# A nanobody against a Novosphingobium heme-binding protein

The starting design was a nanobody that sat against a largely helical face of a heme-binding protein from Novosphingobium sp. AAP83, holding on through CDR1 and CDR3. All structures and effects here were computed, and none was confirmed by experiment.

Target: MGSQTMGDAVIALAVARKQTVTVAIVDAGGNLLYFRRMDGTGTGTIPAAIGKAKSALALEAPTQTFSDMASRNLGLALGFLSSDFTILGGGQPIRINGMVVGGIAVSGGAGGEDDLYNNAGLAAIGATLAD

Starting nanobody: QVQLVESGGGLVQAGGSLRLSCAASRRTFGFFNVAWFRQAPGKEREFVAKILAVDDSTTYGDSVKGRFTISRDKGKNTVYLQMDSLKPEDTAVYYCAAISMAKDSTRPEDYHYWGQGTQVTVSS

Backbone model:
């Protein structure tokens, strides 16, 4: 899958932008393949990044989409939480040849920027952000 | 990955009923939109019914509205198609299909996961 290539690309972009982030990448089984928390990034980003990566994998769509849905439907939000999903924006499925093979997520970016970093990671292996 | 298995097909007289089942391999199936499609010999796949994960809302194709009911049992990880008042023109292979709840479609080409199909034959 190239998880080190993706994670290193995220970190390189964060360094270039003088920002600190946490990145997590999971395989198709939801097992952690790559994790990095840059110095100075808050510890709350640890479970957030891992949870977002797993959730994007399991639900096969960007976590922002589910965050938007949940914001309009309390019952759905409670259903996500009771199933241990993290529905904060910034998680993306890793799709290769039409199949979801993992998840990638970034936490600690300014609002909306987590997917900018995810795109840098995905692009490093020739993948793209999910719709 | 989601693996889907249809069951409940068979031979039935016109006016009769059948209940098809679509069982899924993954616990997350309850967060997927599910649809039934059918394909008669020599014809393209036709949308039959769908159920949305967000609120269990349902939509039906014009040819089956009022006769078919789609439902979901999240506890059994299964979607059903109750087919009442069956007609010979309902004869087809019936397919269960799923996509992420982030997408809503009645087009077969938009669905990512498909079962093998189950034959329904309605005799006159």
């Amino acid at each position: 899958m190239g998880s080190q290539t993706m994670g290193d690309a995220v970190i390189a972009l964060a360094v270039a932008r003088k920002q600190t982030v946490t990145v997590a990448i999971v395989d198709a089984g939801g097992n952690l393949l790559y994790f990095r928390r840059m110095d100075g990034t808050g510890t709350g980003t640890i479970p957030a990044a891992i949870g977002k990566a797993k959730s994007a994998l399991a639900l096969e769509a960007p976590t922002q989409t589910f965050s938007d849905m949940a914001s309009r439907n309390l019952g759905l939000a409670l259903g996500f939480l009771s199933s241990d999903f993290t529905i904060l924006g910034g998680g993306q499925p890793i799709r290769i040849n039409g199949m979801v093979v993992g998840g990638i997520a970034v936490s600690g970016g300014a609002g909306g920027e987590d997917d900018l970093y995810n795109n840098a990671g995905l692009a490093a292996i020739g993948a793209t952000l999910a719709d | 990955q989601v693996q889907l298995v249809e069951s409940g097909g068979g031979l039935v007289q016109a006016g009769g009923s059948l209940r098809l089942s679509c069982a899924a391999s993954r616990r997350t199936f309850g967060f997927f939109n599910v649809a039934w499609f059918r394909q008669a010999p020599g014809k393209e796949r036709e949308f039959v019914a769908k159920i949305l994960a967000v609120d269990d809302s349902t939509t039906y194709g014009d040819s089956v509205k009022g006769r078919f009911t789609i439902s979901r049992d999240k506890g059994k990880n299964t979607v059903y198609l109750q087919m009442d008042s069956l007609k010979p023109e309902d004869t087809a292979v019936y397919y269960c299909a799923a996509i992420s709840m982030a997408k809503d479609s009645t087009r077969p080409e938009d669905y990512h996961y498909w079962g093998q199909g189950t034959q329904v034959t309605v005799s006159s």

Numbering runs sequentially along each chain, without an antibody scheme. Nanobody F31 and M101 covered a hydrophobic patch that included target L59, F66, M69 and F80, while nanobody F32 and Y113 met target E60. Each design was made from the best so far, which I call the template.

## T28K+F32Y+V54L+S100T

Nanobody T28 grazed target A58 and F85, F32 lay against E60, V54 brushed N73 and L76, and S100 hydrogen-bonded to the L59 backbone. With these edits, predicted binding suffered badly. No reliable pose emerged, and no single edit could be blamed.

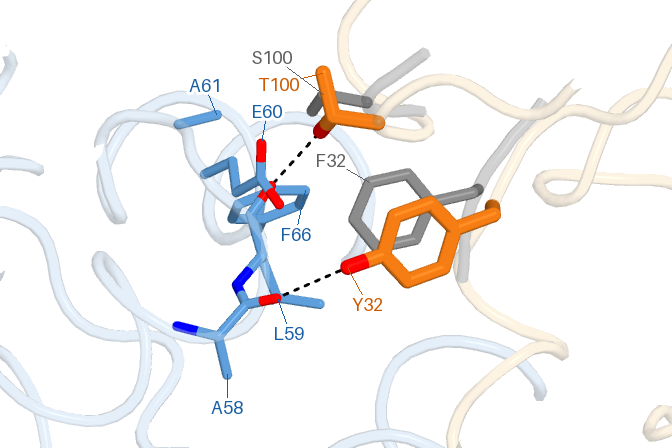
S100T and F32Y near target L59, E60 and A61, with old side chains gray, new ones orange and target residues blue. Dashes in these pictures mark polar contacts in a single prediction; only those that persist from model to model count as bonds in the text.

## T28W+F31M+S100D+H112E

Besides T28 and S100, this design replaced F31, which rested on target L59, F80, S83 and F85, and H112, at the fringe of target R95. Of the two, the template was by far the better predicted binder. The variant had no dependable placement; losing the F31 ring was one possible cause.

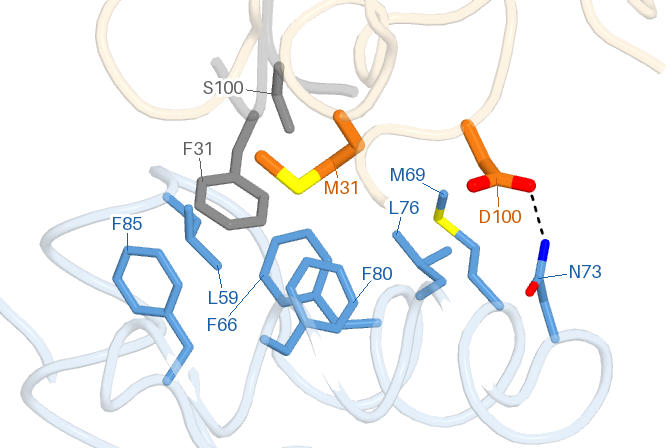
F31M and S100D near target L59, F66, F80 and F85.

## Y113F

Y113 in CDR3 leaned on target E60 and hydrogen-bonded to it. In silico, affinity declined relative to the template. The complex became uncertain, and since only a hydroxyl had gone, the bond to the carboxylate probably mattered.

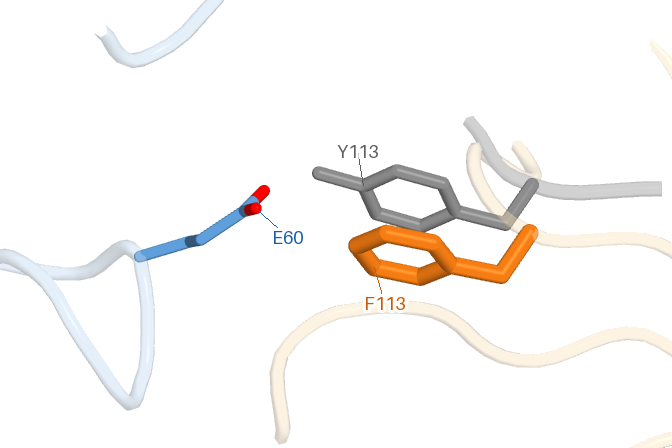
Y113F beside target E60.

## F31Y

F31 sat in CDR1, with target S83 a polar neighbor among hydrophobic ones. Predicted binding after F31Y was on par with the template's. Tyrosine still covered target L59, F80 and F85 and hydrogen-bonded to S83, perhaps just repaying the cost of shielding its hydroxyl from water. The template kept phenylalanine.

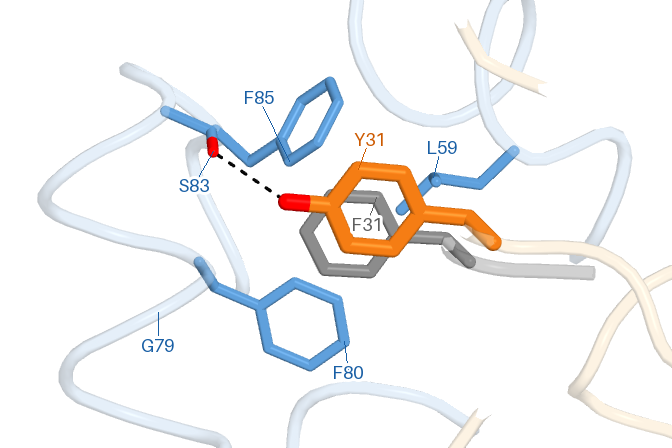
F31Y among target L59, F80, S83 and F85.

## F32W

F32 touched only target E60. Computed binding was essentially unaffected by tryptophan. The larger ring also reached target L59, while nanobody T28, F31 and V54 picked up contacts with target F85, L76 and N73, respectively. There was evidently room, but the added contacts brought no clear benefit, and F32 stayed.

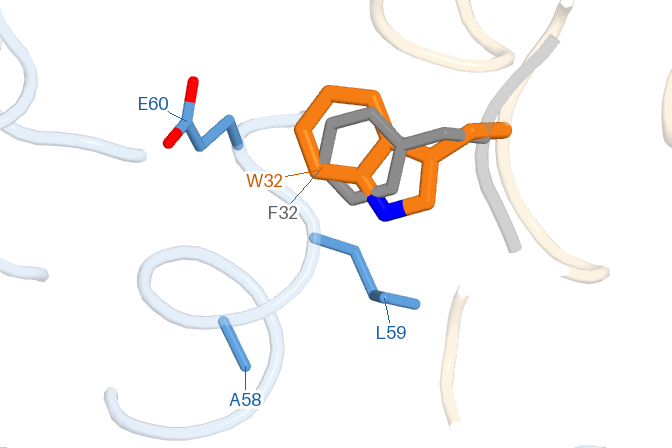
F32W beside target A58, L59 and E60.

## T28P+F31V+F32Y+S100Y

These edits changed the CDR1 residues facing target L59, E60 and F85, along with the serine bonded to the L59 backbone. The template was predicted to bind much better than the variant, which found no convincing pose. A shrunken residue 31 or a bulky residue 100 could each have contributed.

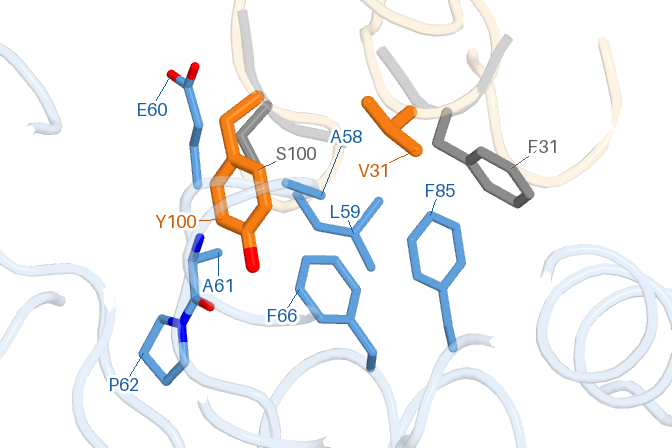
F31V and S100Y overlaid on the template's pose, near target L59, E60, F66 and F85.

## F31D

Aspartate replaced the ring lying against target L59, F80 and F85. Modelled affinity fell steeply, and no trustworthy complex remained. A short, charged side chain would leave the patch uncovered and be costly to bury there.

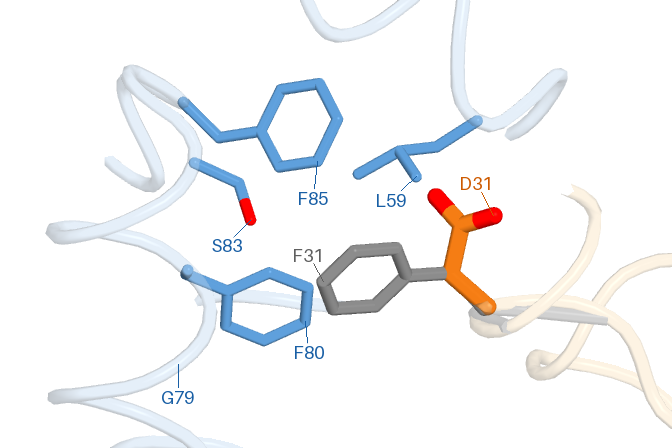
F31D overlaid on the template's pose, near target L59, F80, S83 and F85.

## T28S+F32A+S100D+M101I

Here T28, F32 and S100, all around target A58 to E60, changed together with M101, which spanned target F66, M69, L76 and F80. Predicted binding was far worse than the template's, with no settled pose. Removing the F32 ring may have hurt, though that edit was not isolated.

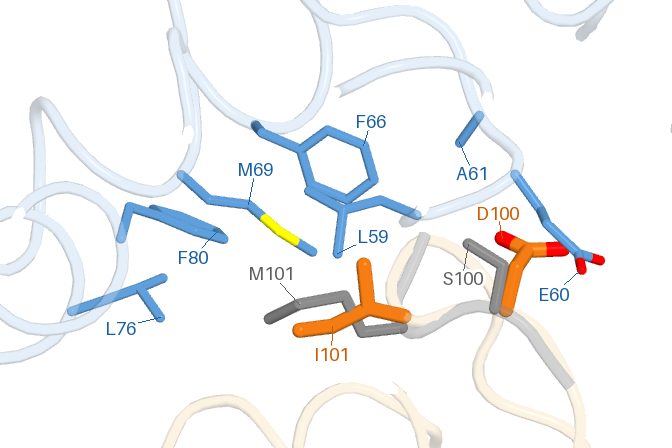
M101I and S100D overlaid on the template's pose, near target E60, F66, M69 and F80.

## F31I

Isoleucine offered a branched aliphatic side chain where F31 met target L59, F80 and F85. Predicted binding suffered severely, and the nanobody could not be placed with confidence. Hydrophobicity alone seemed insufficient: with tyrosine tolerated, the site appeared to need a broad aromatic ring.

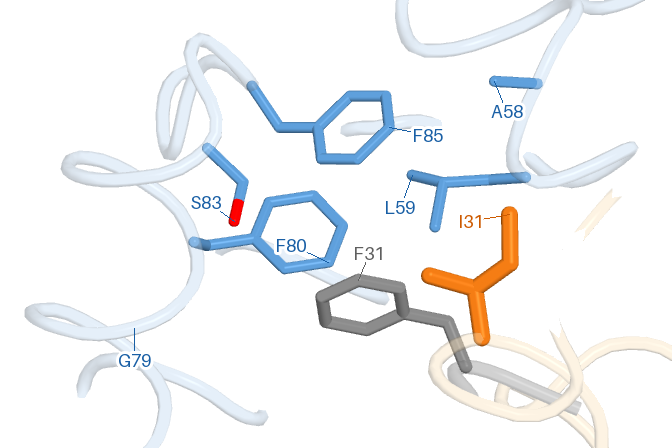
F31I among target L59, F80, S83 and F85.

## V54F+S100D+M101I+H112R

V54 in CDR2 only skimmed target N73 and L76, and H112 skimmed R95; S100 held the target's L59 backbone, and M101 covered the hydrophobic patch. This variant was the better predicted binder of the two and became the template.

F54 spread over target M69, R72, N73 and L76, its backbone hydrogen-bonding to N73. D100 lay against target E60 and A61, I101 kept F66 and M69, and R112 grazed G98 and M99. Nanobody T28 and F31 gained contacts, while A102 left target T65. The new ring filling an underused surface was a plausible explanation, but credit belonged to the set. S100D and M101I had both appeared in poorer designs, so their company evidently mattered.

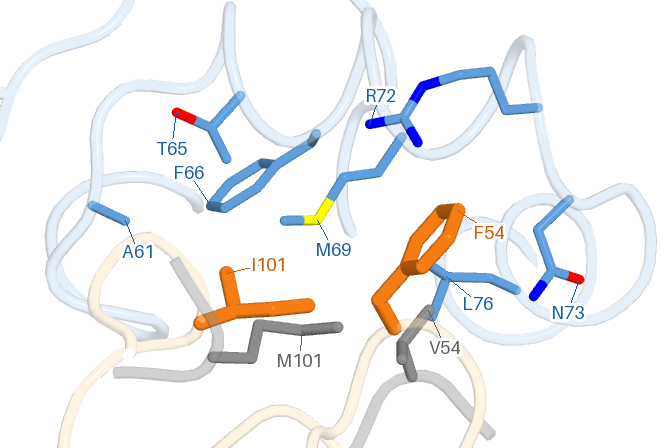
M101I and V54F near target F66, M69, R72, N73 and L76.

## Y113H

Y113 still lay against target E60 and hydrogen-bonded to it. In silico, affinity improved with histidine, and the edit was carried forward. H113 kept both interactions, and nanobody R112 settled against target R95. Like tyrosine, and unlike phenylalanine, histidine can donate a hydrogen bond; its smaller ring may have fitted better.

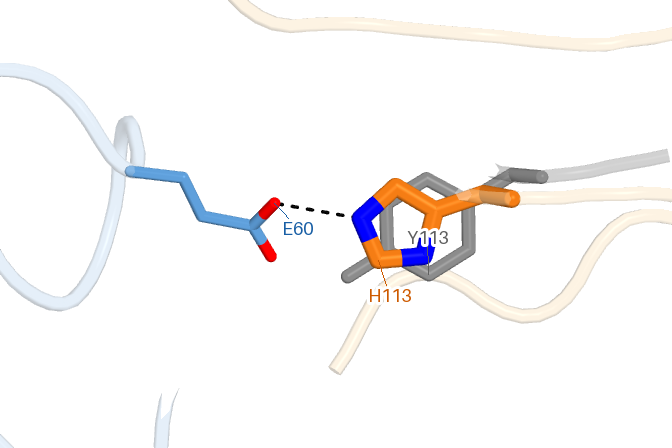
Y113H beside target E60.

## R112H

Nanobody R112 lay against target R95, bringing like charges close. After this return to histidine, predicted binding was far worse than the template's, and the pose was unresolved. Charge alone would have suggested the opposite. Arginine's long side chain may have provided useful packing in this template, although the starting design had docked with histidine.

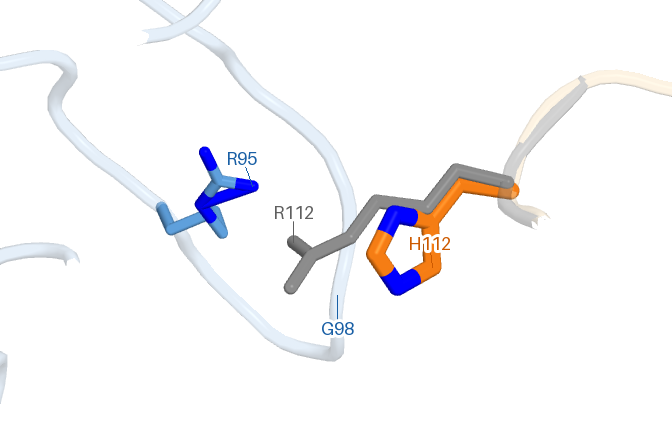
R112H overlaid on the template's pose, near target R95 and G98.

## D55L

D55 in CDR2 made only glancing contact with target N73. With leucine, computed binding suffered heavily. L55 found no lasting partner, nanobody F31 lost target L76 and G79, and F54 lost R72, although nanobody Q1 gained a hydrogen bond to the target's V100 backbone. The aspartate may have supported the loop shape that positioned F54.

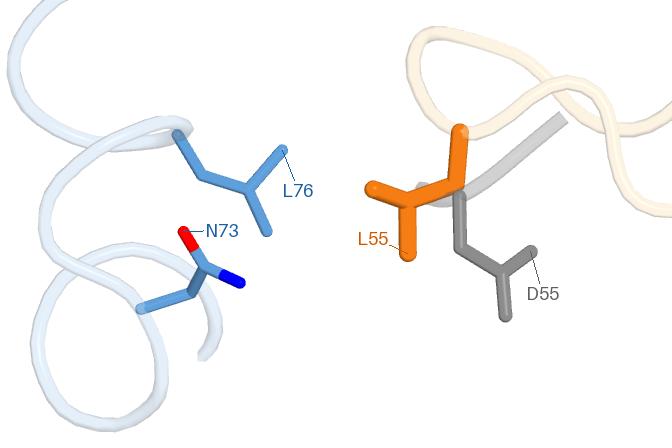
D55L near target N73 and L76.

## G30P

G30 in CDR1 had no persistent contact with the target. The proline variant was predicted to be the better binder and became the template. P30 likewise stayed off the target, but nanobody R27 now hydrogen-bonded to the target's S83 backbone and lay against F85, and T28 reached target A58. Proline probably stiffened the loop in a useful shape.

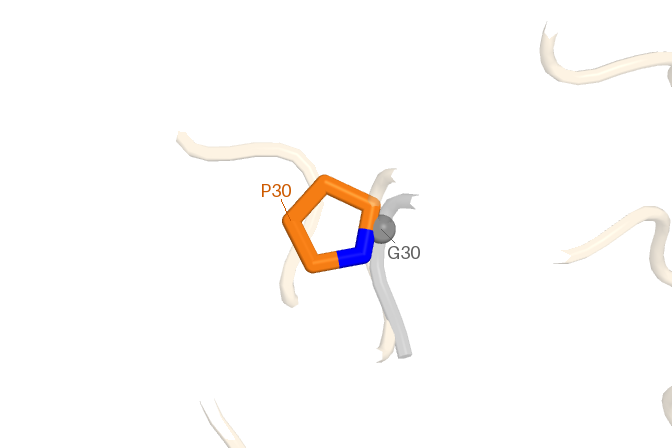
G30P, with no target residue close enough to be drawn.

## F54Y

F54 covered target M69, R72, N73 and L76. Modelled affinity declined with tyrosine, so F54 stayed. Y54 kept the backbone bond to target N73 but lost R72; nanobody R27 lost target F85, while I101 gained L76. Accommodating the hydroxyl may have shifted the ring.

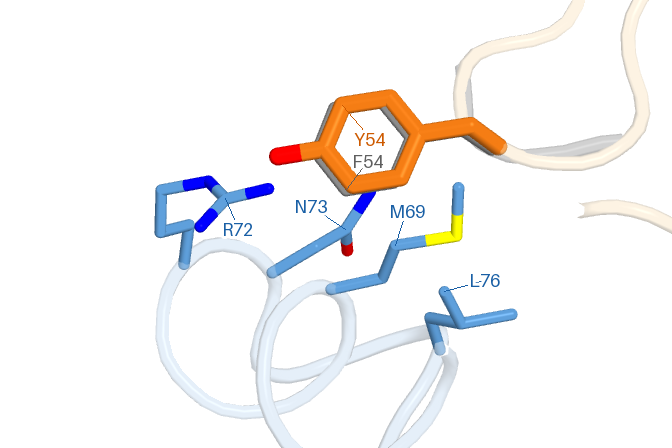
F54Y near target M69, R72, N73 and L76.

## What this target wants

The best design carried G30P+V54F+S100D+M101I+H112R+Y113H. It was predicted to bind far better than the start, though its interface was modelled with only moderate confidence.

Final nanobody: QVQLVESGGGLVQAGGSLRLSCAASRRTFPFFNVAWFRQAPGKEREFVAKILAFDDSTTYGDSVKGRFTISRDKGKNTVYLQMDSLKPEDTAVYYCAAIDIAKDSTRPEDYRHWGQGTQVTVSS

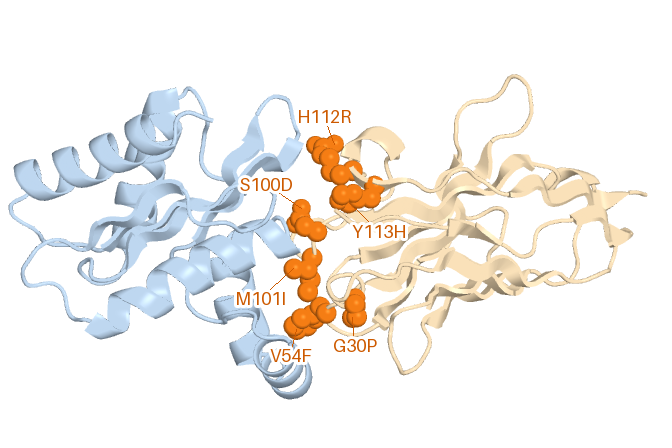
The final complex, with the target pale blue, the nanobody pale orange and the changed side chains as orange spheres.

The predictions favored an aromatic ring at nanobody position 31, over target L59, F80 and F85, and phenylalanine at 54, against target M69, R72 and L76. Target E60 appeared to want a hydrogen-bond donor at 113, preferably histidine, with phenylalanine or tryptophan at 32 alongside. Nanobody I101 covered target F66 and M69, and D100 ultimately formed a salt bridge with target R95, though neither edit was tested alone. Arginine was preferred at 112 despite the nearby positive charge, and P30 and D55 seemed to help through loop shape.

The predictions argued against aspartate or isoleucine at 31, tyrosine at 54, leucine at 55, phenylalanine at 113, and restoring histidine at 112.